The target is a STAS/SEC14 domain-containing protein from an unclassified Sphingomonas: MSDTTQKFTVRYDAGSRTLHWRMAGFWNPEDVTAFALAMRAAVEPLGDPTPQMRGLCDSRDFPVQSAEVAQALGHLNRMIQSVRRGPTAIVVGSMMNKLQAERALQSPNLRVFLDMEEARAWLDQHALQ

The starting antibody Fv, numbered sequentially along each chain: VH: QVQLVQSGGGVVQPGRSLKLSCLASGYNITDYEANWVKQRPGRGLEWIGRIDTKTGGTHYNQDFKDRFTISRDKSKNTLYLQMNSLRPEDTAVYYCAREENNALADWGQGTLVTVSS VL: DIQMTQSPSTLSASVGDRVTITCKASENILNFLSWYQQKPGKAPKLLIYGASNLQTGVPSRFSGSGSGTDFTLTISSLQPDDFATYYCGQGFIFRVTFGQGTKVEVK

Computed backbone of the complex, before any changes:
């Protein structure tokens, strides 16, 4: 989104079977709650269990967050991964962000990238079952 | 003022069916998700399921999935719980509730269903 | 499924007492926890949503705290109207579960 007041967006594209989300700016704990509800709104209509899908996160404008926010996002990631099936690619804006995200978001089907095209290529290699 | 008025309960024999109604006023049901909750006499709260009132999509507690169906009629601003193959353990008060802020904010008065032996 | 465990199951108290009820979730649920009050023959009434937000019309003697797995409902000074059964509930995604209830009764 080009609107500088938006801290996140979440959208499921049924055609590509891809959940897209974007994260930007400095967050407080209330932003994590709002983001969690947006993620629920996108995922819940797809069923329990969800069909397999790709996840693509654009966090290139998402700076290093406070420890409180980072920890909450790690917990949210685990909650969503328990119900959302398929590979997830997270694109970050710097090597420091990559190291933080890799430490916080440990999952066998989740990877962190510095480059959007590499993330898309990696997602394309995964067959959706 | 948000109000949920319930009806459709009663005494039925095992194996029969009932359809409970929950009439909403003071808001449009398509603006909020809705839930049904069961409470057996002297027991706690048991979630039955949720409906996205805009789309009609539903999610159920596995214990009820095969016998109970949640639906709505947008034109009547009404929620429904269809209960089939009723058993004595289904004897309970059944509540509808409007979801707001990820919580059950407004509750109907409850409908007693008695499934006699 | 996420299980919610309340403590204590029953609590005897006098008017004016500070009452504390706890709720423990089997998994981290962030702040997606609500508290409900129920009196005999009545529907539950929402007290607290989002762990700590007071629902409109609920007296300020009620407060909620906690996040993650451990949550607390506090009544700062118990009133006669507060003798009731209290439930915690969670419902982030797909499923809703409730605690087994805590009955607050006259000492």
């Amino acid at each position: 989104m080009s609107d500088t007041t938006q801290k996140f967006t979440v959208r499921y594209d049924a055609g590509s079977r891809t959940l897209h989300w974007r994260m930007a700016g400095f967050w407080n704990p209330e932003d994590v709650t709002a983001f969690a509800l947006a993620m629920r709104a996108a995922v819940e209509p797809l069923g329990d269990p969800t069909p397999q899908m790709r996840g693509l996160c654009d966090s290139r404008d998402f700076p290093v967050q406070s420890a409180e926010v980072a920890q909450a996002l790690g917990h949210l990631n685990r909650m969503i991964q328990s119900v959302r099936r398929g590979p997830t690619a997270i694109v970050v804006g710097s090597m420091m962000n990559k190291l933080q995200a890799e430490r916080a978001l440990q999952s066998p089907n989740l990877r962190v990238f510095l480059d959007m095209e590499e993330a898309r290529a990696w997602l394309d290699q995964h067959a959706l079952q | 003022q948000v109000q949920l008025v319930q009806s459709g309960g009663g005494v039925v024999q095992p194996g029969r069916s009932l359809k409970l109604s929950c009439l909403a006023s003071g808001y449009n049901i398509t603006d909020y998700e809705a839930n049904w909750v069961k409470q057996r006499p002297g027991r706690g709260l048991e979630w039955i399921g949720r409906i996205d009132t805009k789309t009609g999509g539903t999610h159920y507690n596995q214990d009820f999935k095969d016998r109970f169906t949640i639906s709505r009629d947008k034109s009547k601003n009404t929620l429904y719980l269809q209960m089939n193959s009723l058993r004595p353990e289904d004897t309970a008060v059944y509540y509808c509730a409007r979801e707001e802020n990820n919580a059950l904010a407004d509750w109907g008065q409850g409908t007693l269903v008695t499934v006699s032996s | 499924d996420i299980q919610m465990t309340q403590s204590p199951s029953t609590l005897s108290a006098s008017v004016g007492d500070r009452v504390t009820i706890t709720c423990k979730a089997s998994e981290n649920i962030l702040n997606f926890l609500s508290w409900y009050q129920q009196k005999p023959g009545k529907a539950p009434k929402l007290l607290i949503y989002g762990a700590s937000n007071l629902q409109t019309g609920v007296p300020s003697r009620f407060s909620g705290s906690g996040s993650g797995t451990d949550f607390t409902l506090t009544i700062s000074s118990l009133q006669p109207d507060d003798f009731a059964t209290y439930y915690c509930g969670q419902g982030f995604i797909f499923r809703v579960t409730f605690g087994q209830g805590t009955k607050v009764e006259v000492k």

All structures and outcomes here come from computational prediction, and no binding was measured.

Problem. Heavy N102 touches target L37 and hydrogen-bonds to target R40. Light N28 hydrogen-bonds to target H75, and light L30 rests against target A72, L76 and M79. What do heavy N102K, light N28G and light L30N do together?

Solution. The mutant is predicted to bind more weakly, so the starting design stays. The pose shifts, and light N30 leaves the hydrophobic patch to hydrogen-bond with target T33. Light G28 holds target H75 through a backbone hydrogen bond, while heavy K102 brings positive charge near target R40. Lost packing and repulsion may both contribute.

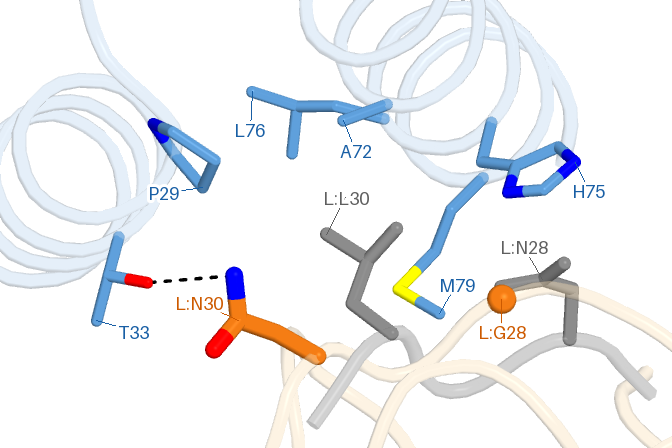
Light L30N and N28G, with old side chains gray, new ones orange, and target residues including T33, H75 and M79 blue. In every panel, a dashed line is a polar contact in that particular model; the text goes by what most predictions agree on, which may be fewer bonds.

Problem. Light E27 has no steady contact with the target. What does light E27M do?

Solution. Predicted binding is about the same, and the mutation is not kept. The methionine lies against target H75 and M79, but heavy N102 loses its hydrogen bond to target R40, perhaps offsetting the new packing.

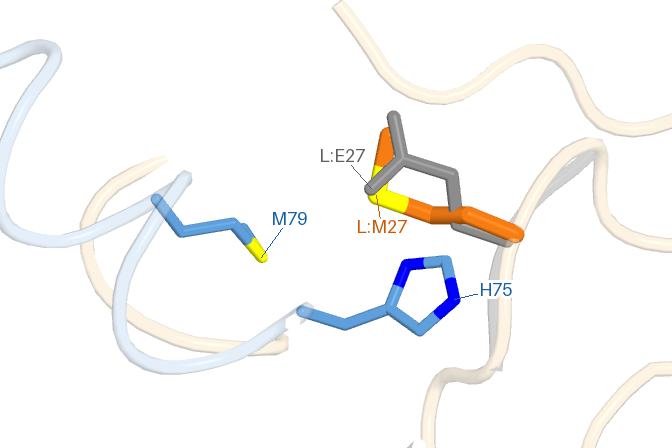
Light E27M beside target H75 and M79, with the earlier binder overlaid on the mutant's pose.

Problem. Light I93, in CDR-L3, contacts the helical target residues R40, V43 and V83. How does light I93H fare?

Solution. By the model, this mutant is far less likely to bind, and it is dropped. No reliable pose emerges, so its contacts are unknown. A polar ring may fit poorly where the aliphatic side chain sat.

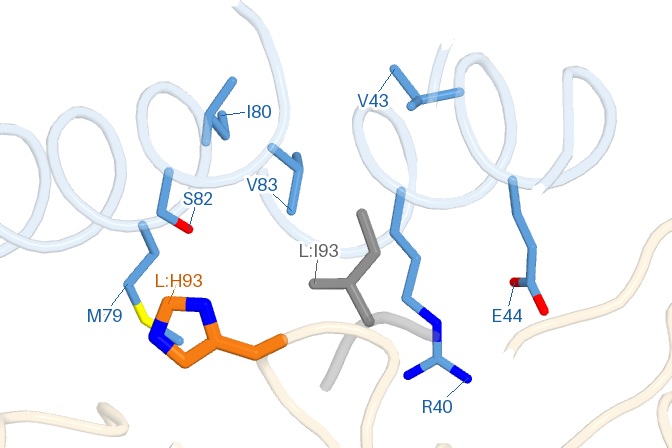
Light I93H with target residues including R40, V43 and V83.

Problem. Light G91 only grazes target R40, while light I93 meets target R40, V43 and V83. What follows from light G91L with light I93T?

Solution. Binding becomes far less likely in the model, and neither mutation is kept. The antibody cannot be placed with confidence. Threonine may supply too little hydrophobic surface, or leucine may suit the charged surroundings poorly; this mutant cannot separate the two.

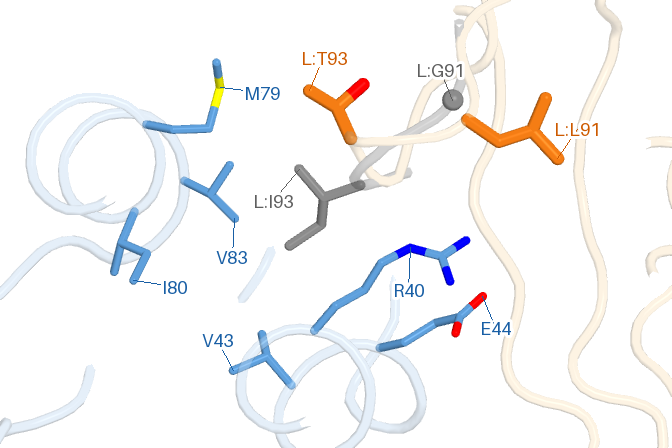
Light I93T and G91L with target residues including R40, E44 and I80.

Problem. Heavy A34 makes no steady target contact, light L30 touches target A72, L76 and M79, and light G91 skims target R40. What happens with heavy A34M, light L30Y and light G91L?

Solution. The starting design stays, as the model finds this mutant much less likely to bind. There is no dependable pose to explain why. Light G91L is shared with the previous mutant, which makes it a suspect without isolating its effect.

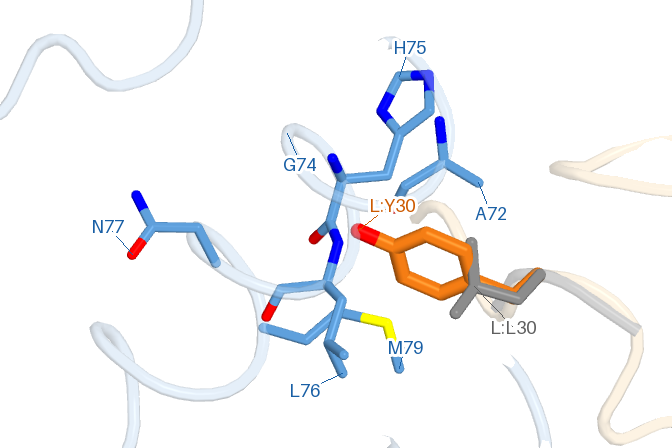
Light L30Y overlaid on the earlier design's pose, near target A72, L76 and M79.

Problem. Light G91 has no side chain and scarcely reaches target R40. What does light G91R do alone?

Solution. It is predicted to bind more tightly and becomes the best design so far. The arginine forms a salt bridge with target E44 and lies along target R40, with a backbone hydrogen bond to it. These gains apparently outweigh the nearby like charge and the loss of the salt bridges from heavy E33 and E99 to target R40. Evidently the position has room for a large side chain.

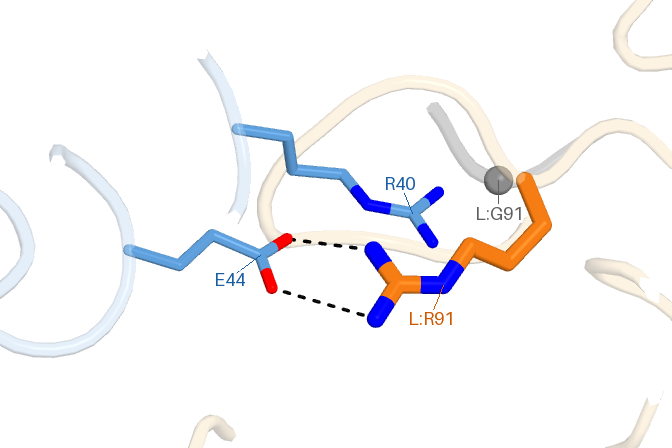
Light G91R with target R40 and E44.

Problem. Light L30 now touches target A72. Light F94 covers target E44, G47, D48 and V83, with a backbone hydrogen bond to that glutamate. How do light L30Y and F94L fare?

Solution. Weaker binding is predicted, and both are discarded. The tyrosine contacts target V32 and T33 and hydrogen-bonds to the backbone of target A72 and L76. The leucine keeps the backbone bond but loses target loop residues G47 and D48, and light F32 loses target A36. The lost packing may cost more than the tyrosine adds.

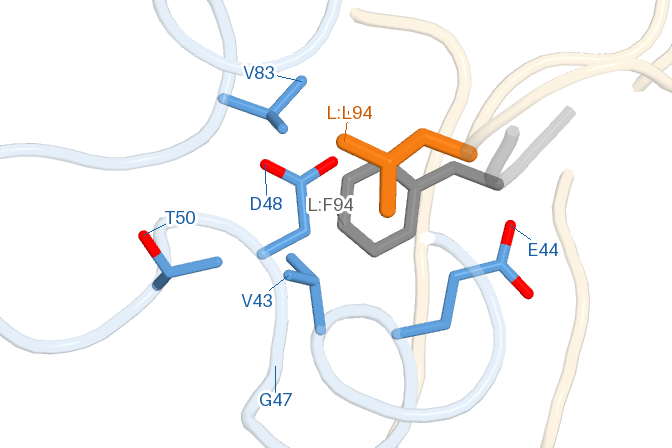
Light F94L with target residues including E44, G47, D48 and V83.

Problem. Heavy T53 and T55, in CDR-H2, have no steady target contacts. What comes of heavy T53S with heavy T55S?

Solution. The pair is predicted to tighten binding and is carried forward. Heavy S55 touches target P45 and hydrogen-bonds to its backbone, while heavy S53 still makes no steady contact. Heavy D52 also gains target P45, and light I93 gains target I80. Smaller side chains may let the loop settle closer, though neither mutation is tested alone.

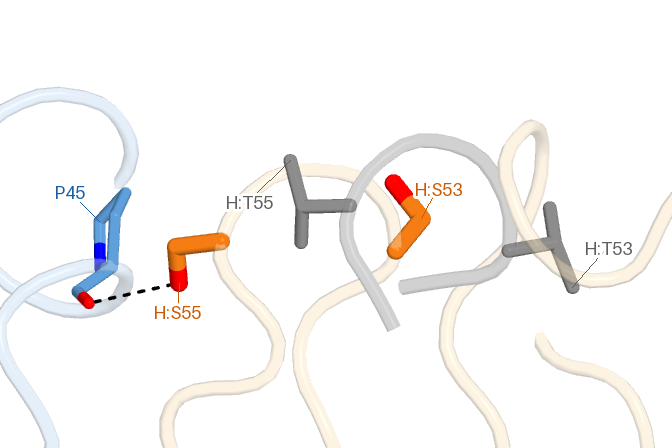
Heavy T55S and T53S with target P45.

Problem. Heavy T58 pairs backbone to backbone with target D48, and heavy N102 hydrogen-bonds to target R40. Light F92 has a backbone bond to that arginine and leans on target L76 and M79. What do heavy T58G, heavy N102V and light F92S do?

Solution. This mutant is expected to bind more weakly and is set aside. Both heavy positions lose their hydrogen bonds, as does heavy S55. Light S92 keeps its backbone bond and target M79 but loses target L76. Lost polar bonds and reduced hydrophobic cover probably share the blame.

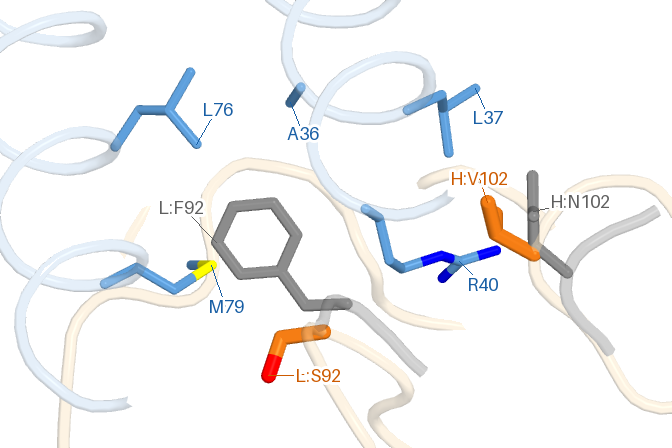
Light F92S and heavy N102V with target residues including R40, L76 and M79.

Problem. Heavy D52 sits against target P45. What does heavy D52H change?

Solution. Predicted binding hardly moves, so the best design so far stands. Histidine also touches target P45. Light F92 gains target H75 and light F94 gains target R40, but heavy H59 and light I93 lose packing, so the changes may cancel.

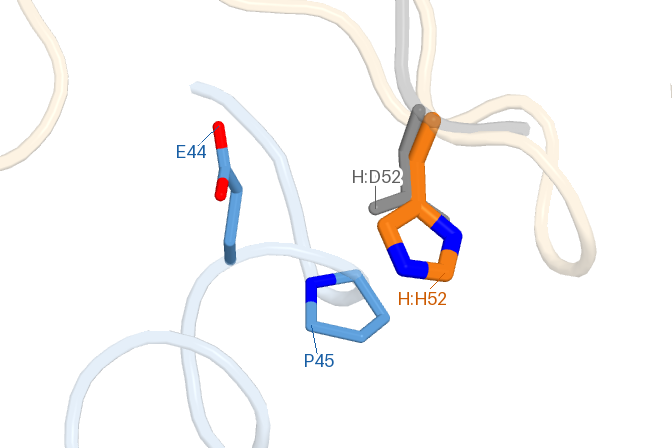
Heavy D52H with target E44 and P45.

Problem. Heavy N102 hydrogen-bonds to target R40, and light I93 contacts target R40 and I80. What is the effect of heavy N102D with light I93V?

Solution. The model predicts weaker binding, and the pair is not kept. The aspartate forms a salt bridge with target R40, but the shorter valine only brushes the target. Here a new charge pair may fail to repay looser packing.

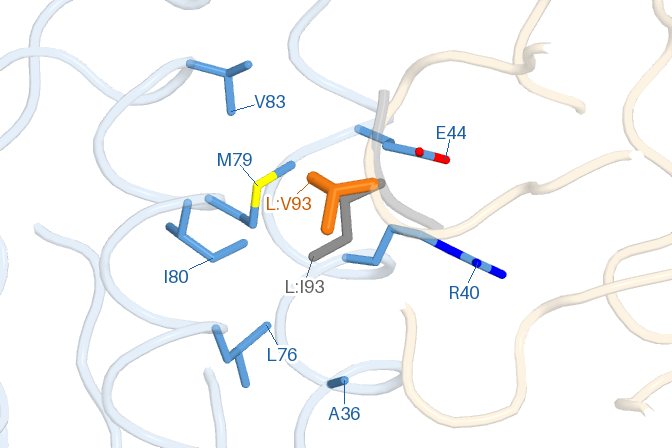
Light I93V with target residues including R40, M79 and I80.

Problem. Heavy R50 forms a salt bridge with target E44, heavy G57 grazes target P45 and G47, and light F32 lies on target T33, A36 and L37. What do heavy R50D, heavy G57N and light F32P do?

Solution. Far weaker binding is predicted, and all are rejected. The antibody adopts a different pose, with heavy D50 and N57 hydrogen-bonding to target Q71 and light P32 touching target S82. Reversing the charge beside target E44 and removing an aromatic ring plausibly undermine the original arrangement.

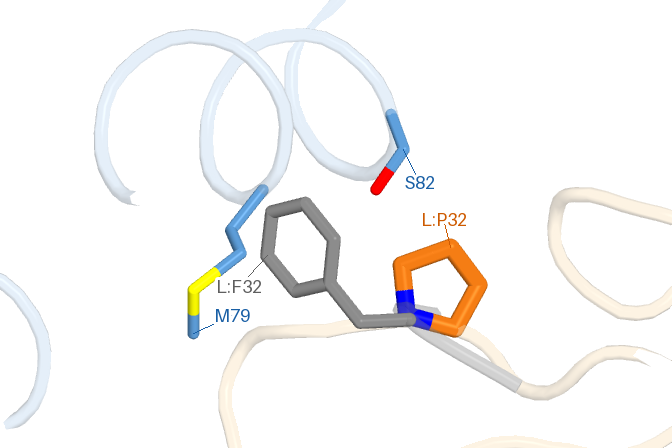
Light F32P with target M79 and S82, the earlier binder overlaid on the mutant's pose.

Problem. Heavy D52 touches target P45, light E27 just reaches target M79, and light I93 contacts target R40 and I80. What happens when heavy D52H, light E27M and light I93V are combined?

Solution. The mutant is predicted to bind more tightly and becomes the best design so far. Heavy H52 meets target E44 and P45, light M27 meets target H75 and M79, and light V93 meets target M79 and I80. Broader packing seems to outweigh the backbone hydrogen bonds lost by light F92 and F94. None of these mutations appeared in an improved mutant earlier, so their effects probably depend on context.

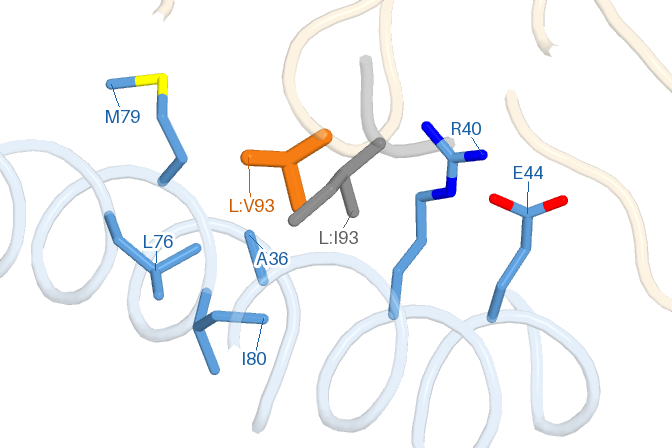
Light I93V amid target residues including L76, M79 and I80.

Problem. Light L30 now rests on target V32 and T33, and light N31 has only glancing contact with target T33. How do light L30Y and N31Y fare?

Solution. Predicted binding is much weaker, and neither is kept. Light Y30 touches target P29 and T33, while light Y31 hardly reaches target L37. Light N28 loses its backbone bond to target H75, light F32 loses target A36, and heavy K65 nears the like-charged target R85. The bulky rings may unseat CDR-L1.

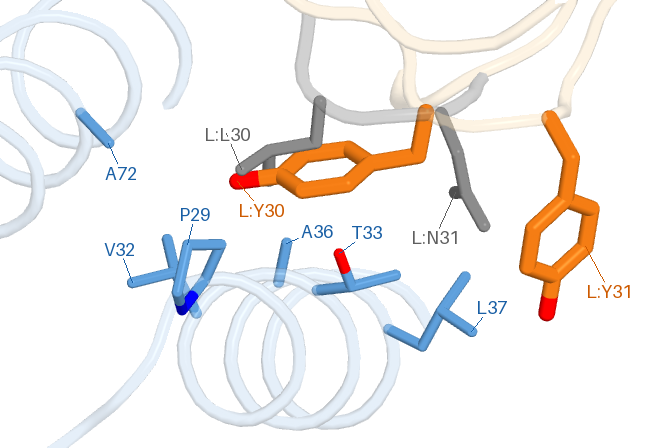
Light L30Y and N31Y with target residues including P29, T33 and L37.

The best design overall carries heavy D52H, T53S and T55S with light E27M, G91R and I93V, and is predicted to bind far more tightly than the start: VH: QVQLVQSGGGVVQPGRSLKLSCLASGYNITDYEANWVKQRPGRGLEWIGRIHSKSGGTHYNQDFKDRFTISRDKSKNTLYLQMNSLRPEDTAVYYCAREENNALADWGQGTLVTVSS VL: DIQMTQSPSTLSASVGDRVTITCKASMNILNFLSWYQQKPGKAPKLLIYGASNLQTGVPSRFSGSGSGTDFTLTISSLQPDDFATYYCGQRFVFRVTFGQGTKVEVK

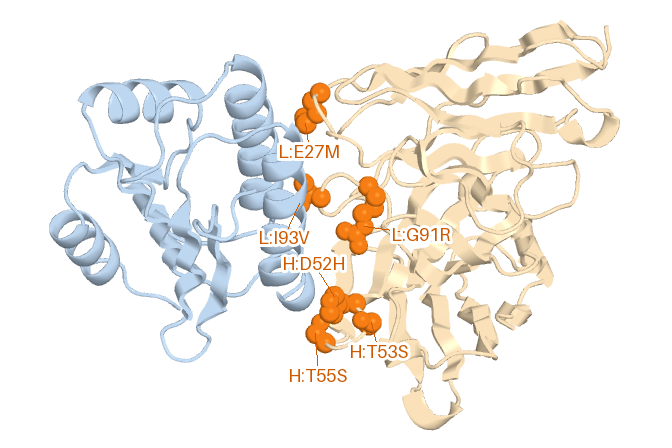
The final complex, with the target pale blue, the binder pale orange, and side chains that differ from the start as orange spheres.

The predictions favor a binder that combines charge pairing with hydrophobic cover. Arginines at heavy 50 and light 91 pair with target E44, and light R95 pairs with target D48. Light M27, F92, V93 and F94 cover the helical surface around target H75, L76, M79, I80 and V83, while light L30 and F32 cover the stretch from target V32 to L37. Small polar side chains supply hydrogen bonds, from heavy S55 to the backbone of target P45 and from heavy N102 to target R40.

The predictions disfavor histidine at light 93, where a branched aliphatic residue appears to fit best. They also caution against tyrosine or asparagine at light 30, leucine at light 91, an acid at heavy 50, replacing heavy N102, and removing the rings at light 32, 92 or 94, although each of these is seen only alongside other mutations.